# Redesigning a nanobody against a Streptomyces SH3b domain-containing protein

Target, an SH3b domain-containing protein from an unclassified Streptomyces: MALTALTLMPLGGLAASAQAATPSQPAASVQPAAQPSWCGWKPGNNSHDPGQISYSYVNVRTGQGTQCNIVGGASSGQLVTVRCYTYNGAGEMWYYVDAGVTGWVIANSVYAAWTPVQC

Starting nanobody: QVQLVESGGGLVQAGGSLRLSCAASGITLDIVFIGWYRQAPGKERELVAGIFLLFDTRYYADSVKGRFTISRDNAKNTVYLQMNSLKPEDTAVYYCAAVLRSSPNPLYWGQGTQVTVSS

Structure prediction before any mutation:
Amino acid sequence: MALTALTLMPLGGLAASAQAATPSQPAASVQPAAQPSWCGWKPGNNSHDPGQISYSYVNVRTGQGTQCNIVGGASSGQLVTVRCYTYNGAGEMWYYVDAGVTGWVIANSVYAAWTPVQC
Amino acid sequence: QVQLVESGGGLVQAGGSLRLSCAASGITLDIVFIGWYRQAPGKERELVAGIFLLFDTRYYADSVKGRFTISRDNAKNTVYLQMNSLKPEDTAVYYCAAVLRSSPNPLYWGQGTQVTVSS
């Protein structure tokens, strides 16, 4: 019955051979974490008001929360264009900005010269 | 409280120059931006030029770049707007205003000074 257990375990031949093709993944084994589906919002209601980054570095993200992927950053003192504001589900104000890359920053990191429109 | 007093407006021919002054008094510690805004008859008030105080960073609206220069004299708590190559389109009431760290809207406005540019 040891030989029958060998034949009843075709898993090694089938699964091992097919799974060996997955070495193509090691080069990309580090994947960014999936972000919530509400990330990626690109609001259409924009103004273009100047602002200045107040912190030494702030992440620019795909959406109005720290759960959203980082797409760039802005340095303390950098001029940005503030396009619109929104409040996220936690009640935090976020700005949609141009900062070399277009994206979202937490509003308390920006000294705005004028209230932007609501997104 | 912050008080702002504008001066230096007047009537000038196209191509001429004027220098506006904005003298600030009171408690100024929370000001993050001080600037010049203008309102022509039948138009919305618009930002013209200003200074973000954190790094003394100057901003100019596209319509005035190369013609207007903003500066300040900290000893006198005064901000100046040098307006060169004036056009009839620059005709407006010019307001000095201050933006506090806690609010994205200017909270303290001067009374305004009229600038009239004749063709």

The site combines the target's strand residues P50–I53, G77, L79, Y95, Y111 and A112 with its loop residues S76 and A113–P116. The nanobody binder meets it mainly through CDR2, helped by CDR1, CDR3 and the framework. Numbering is sequential along each chain, not by an antibody scheme.

All structures and effects come from comparing computer predictions, and none is measured. Each mutant is built on and compared with the running best, initially the starting nanobody. Replacements always refer to the binder.

## 1. F52V+Y59N+P106L

In CDR2, F52 packs against target P50, G51, Q52, L79, Y111 and A113, and Y59 against target P50. P106 in CDR3 has no lasting contact. F52V+Y59N+P106L makes predicted binding much weaker. No reliable pose emerges. Removing two aromatic rings probably leaves the middle of the interface underfilled.

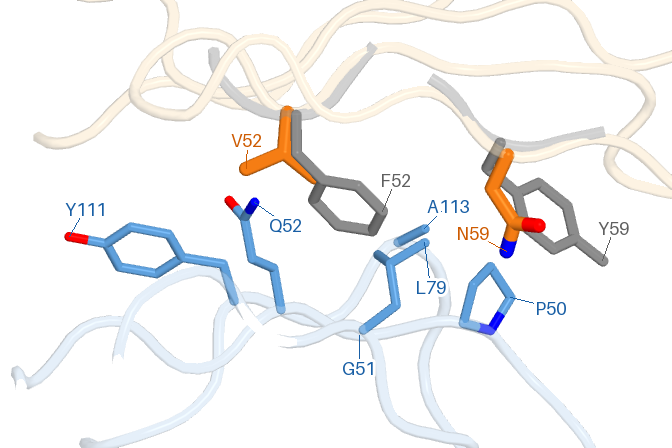
F52V and Y59N on the earlier pose near target P50, L79 and Y111, with old side chains gray, new ones orange and target residues blue. Here and below, any dashes link polar atoms that lie close in one sampled model; only those that persist from model to model count as bonds in the text.

## 2. F33L+F52L+P104R

F33 in CDR1 rests on target A113, F52 holds its central position, and P104 in CDR3 grazes target Y95 and T115. Introducing F33L+F52L+P104R greatly decreases predicted affinity. The binder cannot be placed with confidence. Leucine is hydrophobic but may lack the flat face needed at position 52.

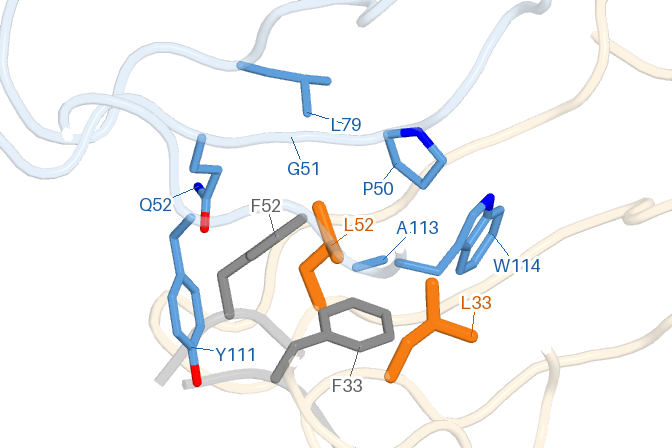
F52L and F33L near target P50, Y111 and A113.

## 3. F52Y+Y59I

Both original rings touch target P50, with F52 reaching across to target Y111 and A113. For the F52Y+Y59I mutant, the modelled interface binds worse. Y52 hydrogen-bonds to the backbone of target P50, G51 and Y111 but stops packing on P50 and A113. I59 touches target P50 and L79. Burying a hydroxyl costs its contact with water, which the new bonds may not repay, though Y59I could also be responsible.

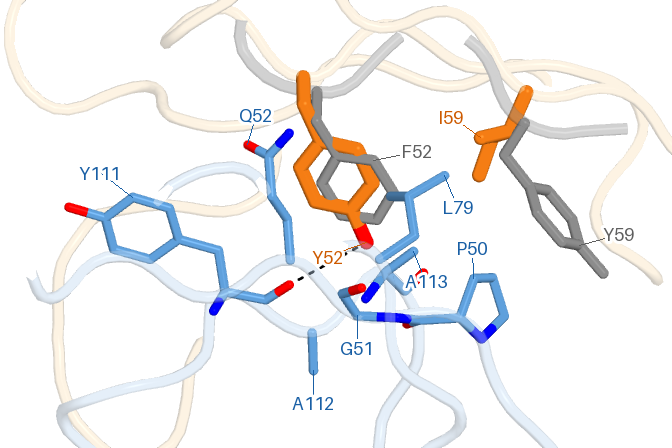
F52Y and Y59I near target P50, G51, L79 and Y111.

## 4. N105Y+L107H

In CDR3, N105 only brushes target T115, and L107 has no stable contact. The predicted outcome of N105Y+L107H is a more stable complex, and both replacements enter the running best.

Y105 packs against target T115, while H107 remains unengaged. Between them, binder P106 now rests on target W114, and nearby P104 forms a backbone hydrogen bond with target T115. The larger ring plausibly helps seat CDR3 along this target loop, but neither replacement is tested alone.

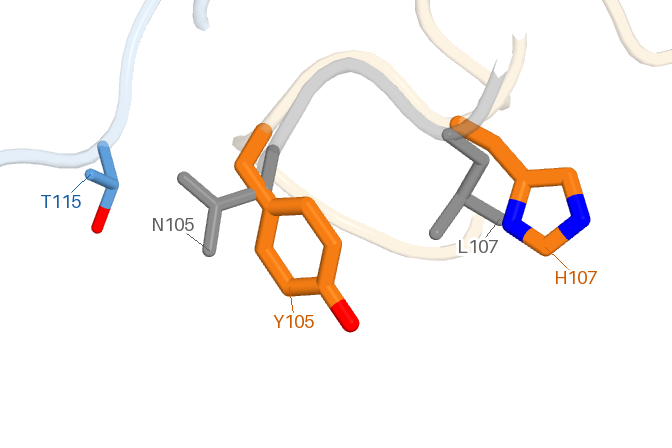
N105Y and L107H with target T115.

## 5. F33E+L54V+P106D

F33 touches target A113 and P106 touches target W114. L54 in CDR2 skims target Q52–S54, S76 and Y111. The expected consequence of F33E+L54V+P106D is greatly weakened binding. There is no dependable pose. Two carboxylates beside nonpolar target side chains would be costly to bury.

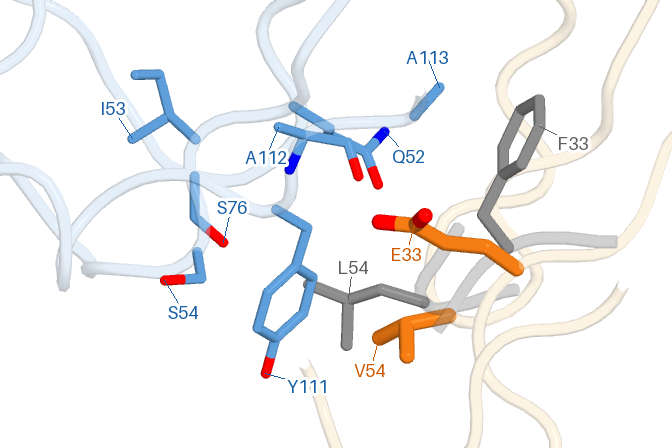
F33E and L54V on the earlier pose near target Q52, Y111 and A113.

## 6. D56G+P104G+P106T

D56 in CDR2 has no regular partner. P104 bonds to target T115 and packs on T115 and P116, while P106 lies on target W114. For the D56G+P104G+P106T mutant, predicted affinity declines sharply. None of the new residues holds a contact. Binder R45 and H107 instead meet target W114, and H107 bonds to the target A113 backbone. Losing two rigid prolines probably lets CDR3 slip.

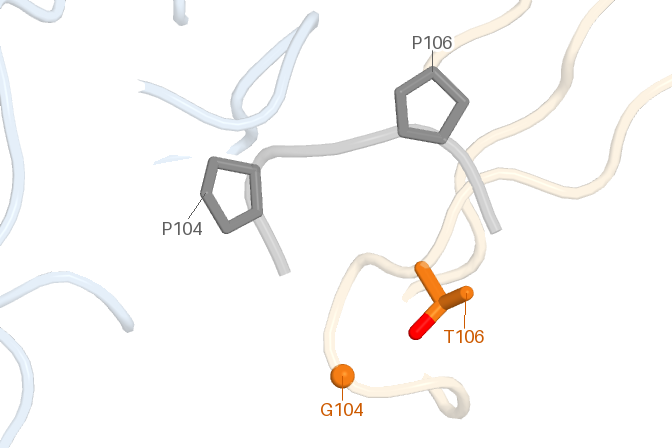
P104G and P106T, with the old binder laid onto the new pose and no target residue close enough to draw.

## 7. F33L+F55V+Y59L

F33 meets target A113, F55 in CDR2 covers target S76 and G77, and Y59 meets target P50. F33L+F55V+Y59L makes computed binding much weaker. The pose becomes uncertain. Glycine leaves the target backbone exposed at G77, and a flat ring may cover it better than valine can.

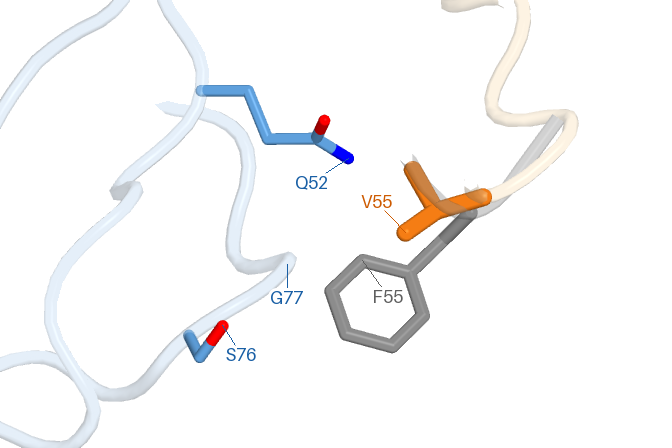
F55V on the earlier pose near target Q52, S76 and G77.

## 8. V32A+F33T+L54I

V32 in CDR1 packs on target Y111, F33 packs on target A113, and L54 makes only glancing contacts. Introducing V32A+F33T+L54I decreases predicted affinity. A32 and I54 both touch target Y111, while T33 just reaches target A112 and A113. Binder F55 gains target Q52, and Y59 gains target A113. Alanine may cover Y111 less well, but the contacts do not clearly explain the decline.

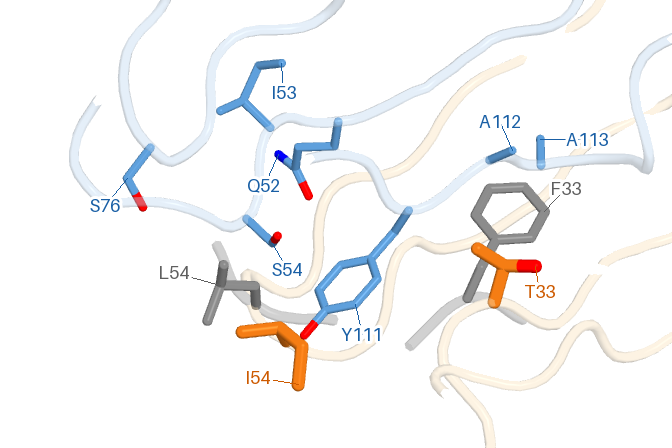
L54I and F33T near target Q52, Y111 and A113.

## 9. V32M+T57H+Y105Q

V32 touches target Y111, and Y105 touches target T115. T57 in CDR2 hydrogen-bonds to target Q52 and packs on L79. For the V32M+T57H+Y105Q mutant, the modelled interface binds far worse.

M32 and H57 keep their packing, but the bond to target Q52 disappears. Q105 shifts to target Y111 and the V110 backbone. Binder P106 leaves target W114 as R45 and H107 move in. The lost hydrogen bond and the displaced CDR3 are both plausible causes.

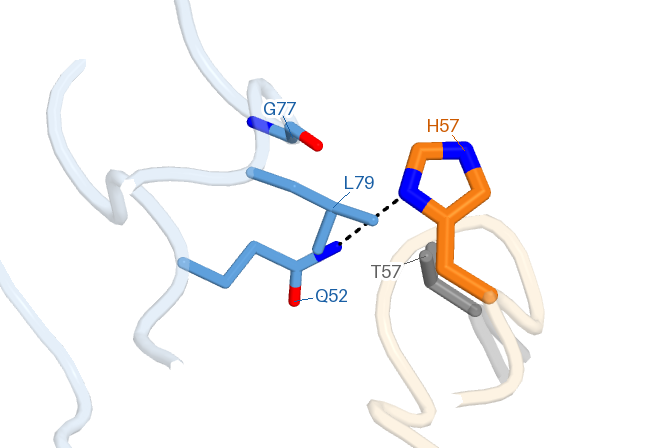
T57H near target Q52, G77 and L79.

## 10. V32I+F52L+Y105F

V32 and F52 share target Y111, and Y105 lies against target T115. The predicted outcome of V32I+F52L+Y105F is a strongly destabilized complex. No trustworthy pose remains. Since the other two replacements are conservative, suspicion falls on F52L, as in mutant 2.

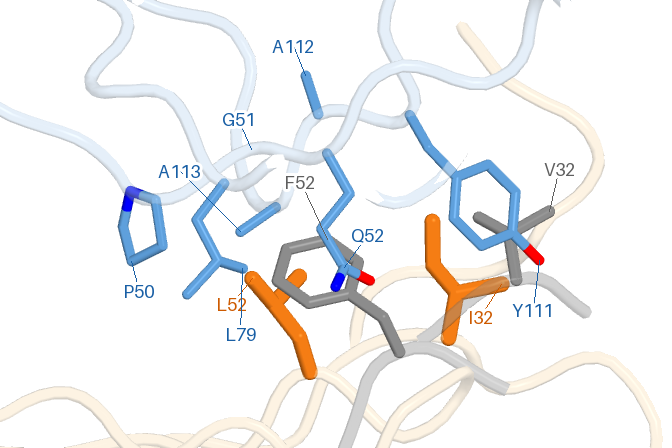
F52L and V32I near target P50, L79 and Y111.

## 11. F55Y+Y59R+P104L

F55 covers target S76 and G77, Y59 meets target P50, and P104 sits against target T115 and P116. The expected consequence of F55Y+Y59R+P104L is severely weakened binding. The placement is unreliable. Three contact areas change together, and exchanging a ring for a charge beside target P50 may be one cost.

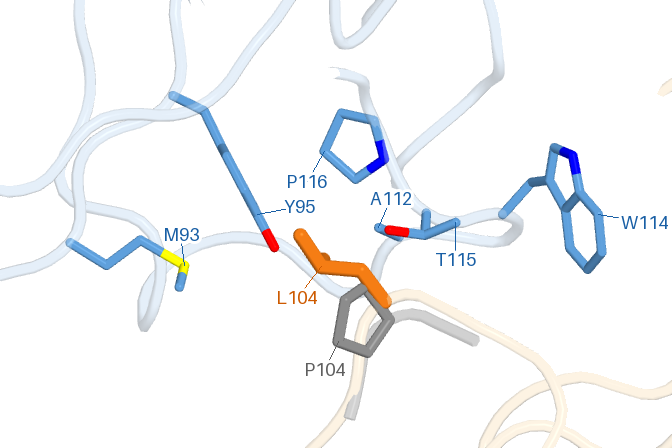
P104L on the earlier pose near target Y95, T115 and P116.

## 12. F33T+L54R+P104G

F33 touches target A113, L54 skims the region around target Q52, and P104 bonds to target T115. For the F33T+L54R+P104G mutant, predicted affinity declines steeply. T33 has no lasting contact, and R54 only grazes target S54 and S76. G104 bonds to the target A112 backbone instead, while binder Y59 and P106 gain target A113. Flexible glycine seems to let CDR3 settle in a less favorable position.

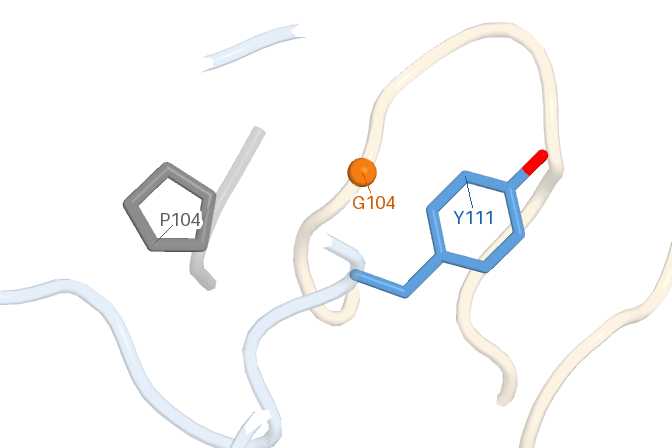
P104G with target Y111, the old binder laid onto the new pose.

## 13. V32W+F55N+Y59D

V32 packs on target Y111, F55 on target S76 and G77, and Y59 on target P50. V32W+F55N+Y59D makes predicted binding far weaker. No convincing pose is found. Tryptophan may crowd target Y111, while asparagine and aspartate offer little nonpolar surface in place of the rings.

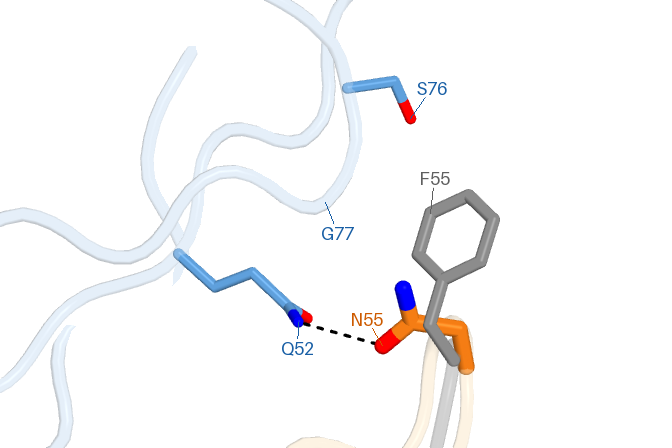
F55N near target Q52, S76 and G77.

## 14. F33T+R101K+P104G

F33 rests on target A113, R101 in CDR3 brushes target Y111, and P104 holds target T115 and P116. Introducing F33T+R101K+P104G greatly decreases computed affinity. T33 and K101 only graze target Y111. Binder R45 gains target W114, and Y59 gains target A113. G104 again switches its backbone bond to target A112, which suggests that the proline helps keep CDR3 aligned.

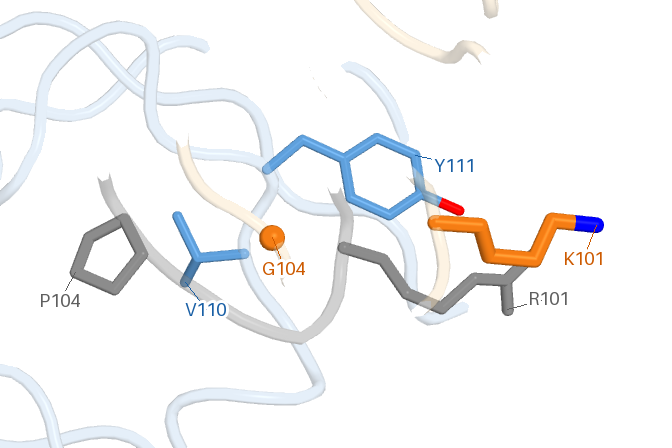
P104G and R101K near target V110 and Y111, the old binder laid onto the new pose.

## 15. F52L+Y59H

F52 spans the middle of the site and shares target P50 with Y59. For the F52L+Y59H mutant, the interface is predicted to bind much worse. Its geometry is undetermined. All three mutants with F52L behave this way despite different accompanying replacements, pointing to a need for the ring.

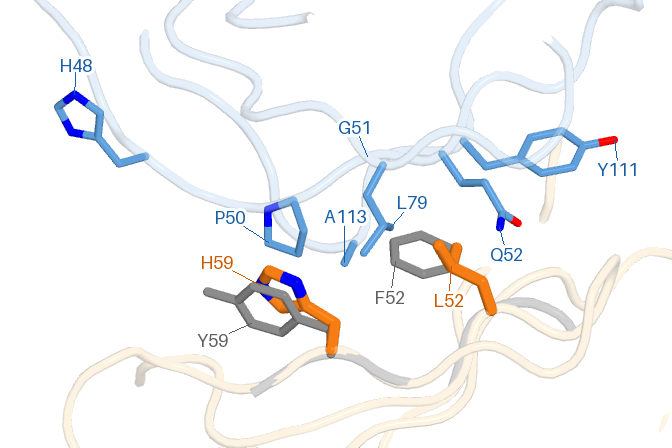
F52L and Y59H on the earlier pose near target P50, L79 and Y111.

## 16. F33Y+F52Y+Y59A

F33 and F52 both touch target A113, and Y59 touches target P50. The modelled outcome of F33Y+F52Y+Y59A is a much less stable complex. Unlike mutant 3, which also carries F52Y, it has no reliable pose. Alanine may leave target P50 uncovered, or the extra hydroxyl at position 33 may fit poorly.

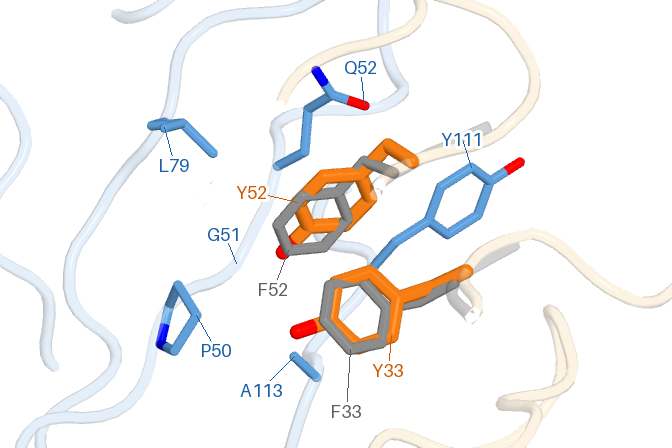
F52Y and F33Y on the earlier pose near target P50, Y111 and A113.

## 17. F52R+F55H

F52 fills the center, while F55 covers target S76 and G77. The predicted consequence of F52R+F55H is greatly weakened binding. The binder's position is unresolved. Arginine would probably bury a charge among uncharged target residues, and histidine offers a smaller, more polar ring.

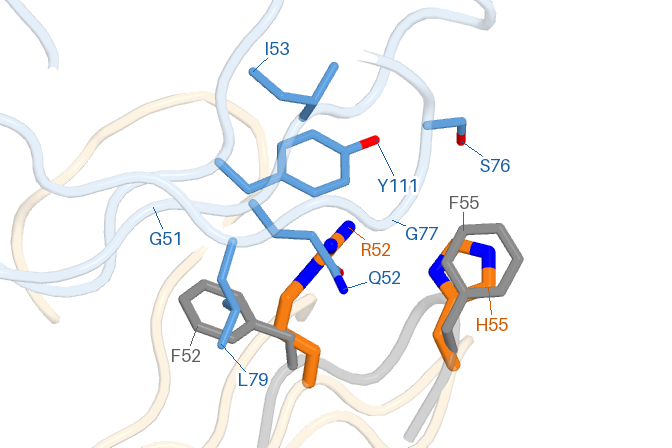
F52R and F55H on the earlier pose near target Q52, G77 and L79.

## 18. V32E+L54F+F55P

V32 packs on target Y111, L54 lightly touches the same ring and its neighbors, and F55 lies over target G77. For the V32E+L54F+F55P mutant, expected affinity falls sharply. No credible pose results. Glutamate puts a charge at a nonpolar contact, and proline may distort the CDR2 tip.

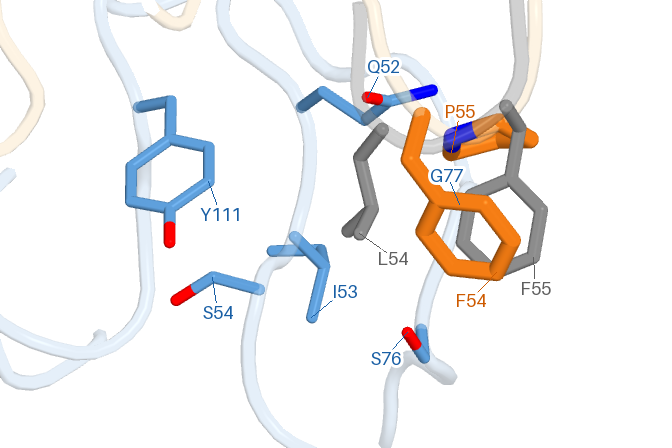
L54F and F55P on the earlier pose near target Q52, G77 and Y111.

## 19. F33S+R58P+R101K

F33 packs on target A113, R58 in CDR2 grazes target L79, and R101 grazes target Y111. F33S+R58P+R101K makes predicted binding stronger, and all three replacements enter the running best.

S33 has no steady contact and P58 still only brushes target L79, but K101 packs on target Y111. Binder L47 gains target W114, and L54 gains packing and a backbone hydrogen bond with target Q52. F55 loses target S76.

The smaller residue at 33 may let the surfaces settle together, and proline may stiffen CDR2, though no replacement is isolated. Mutant 14 also has R101K and a small residue at 33, which adds to the suspicion against its P104G.

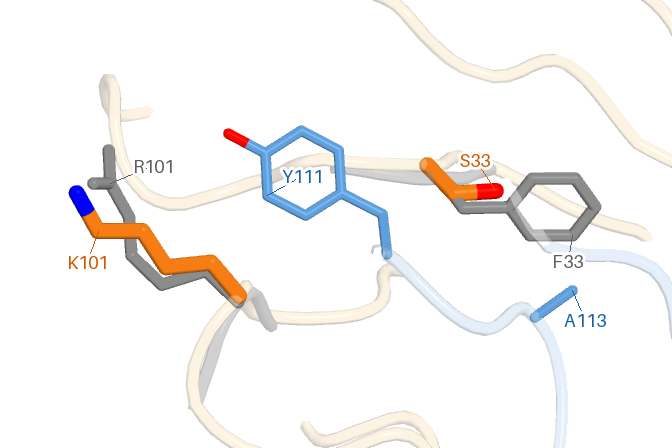
R101K and F33S near target Y111 and A113.

## The final design

Mutant 19 is the best design overall, carrying F33S+R58P+R101K+N105Y+L107H. It has a confidently modelled interface and is predicted to bind better than the starting nanobody.

Final sequence: QVQLVESGGGLVQAGGSLRLSCAASGITLDIVSIGWYRQAPGKERELVAGIFLLFDTPYYADSVKGRFTISRDNAKNTVYLQMNSLKPEDTAVYYCAAVLKSSPYPHYWGQGTQVTVSS

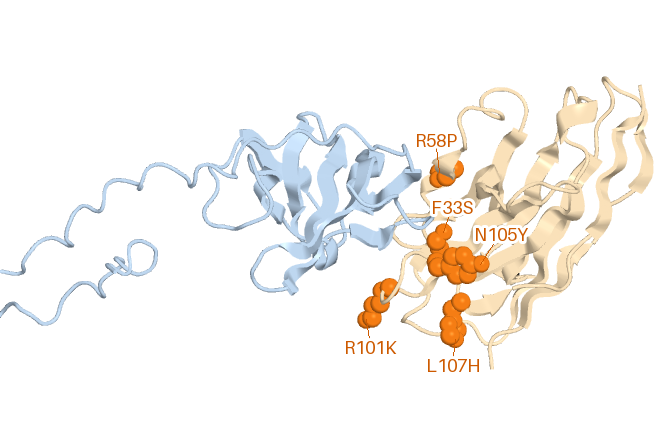
The final complex, with the target pale blue, the binder pale orange and side chains that differ from the start as orange spheres.

## What this target wants

The predictions favor a largely nonpolar interface centered on binder F52, whose ring touches target P50–Q52, L79, Y111 and A113. Flanking it are aromatic F55 over target G77 and Y59 against target P50 and A113. Target Q52 takes hydrogen bonds from the small polar T57 and the L54 backbone. Target Y111 suits compact V32 and, apparently, K101, whose hydrocarbon stem can lie against a ring.

Target W114 is the other hub, contacted by framework Y37, L47 and W109 and by CDR3 Y105 and P106, with Y105 having shifted there from target T115. Y37 also bonds to the target A113 backbone, and P104 packs on target T115 and P116. The framework positions were never varied. Position 33 needs no ring in the final design.

Since replacements always come in groups, these preferences are inferences. The predictions disfavor replacing the rings at binder positions 52, 55 and 59, even with close relatives, removing the prolines at 104 and 106, giving up the T57 hydrogen bond, and placing acidic side chains against the target's nonpolar patches.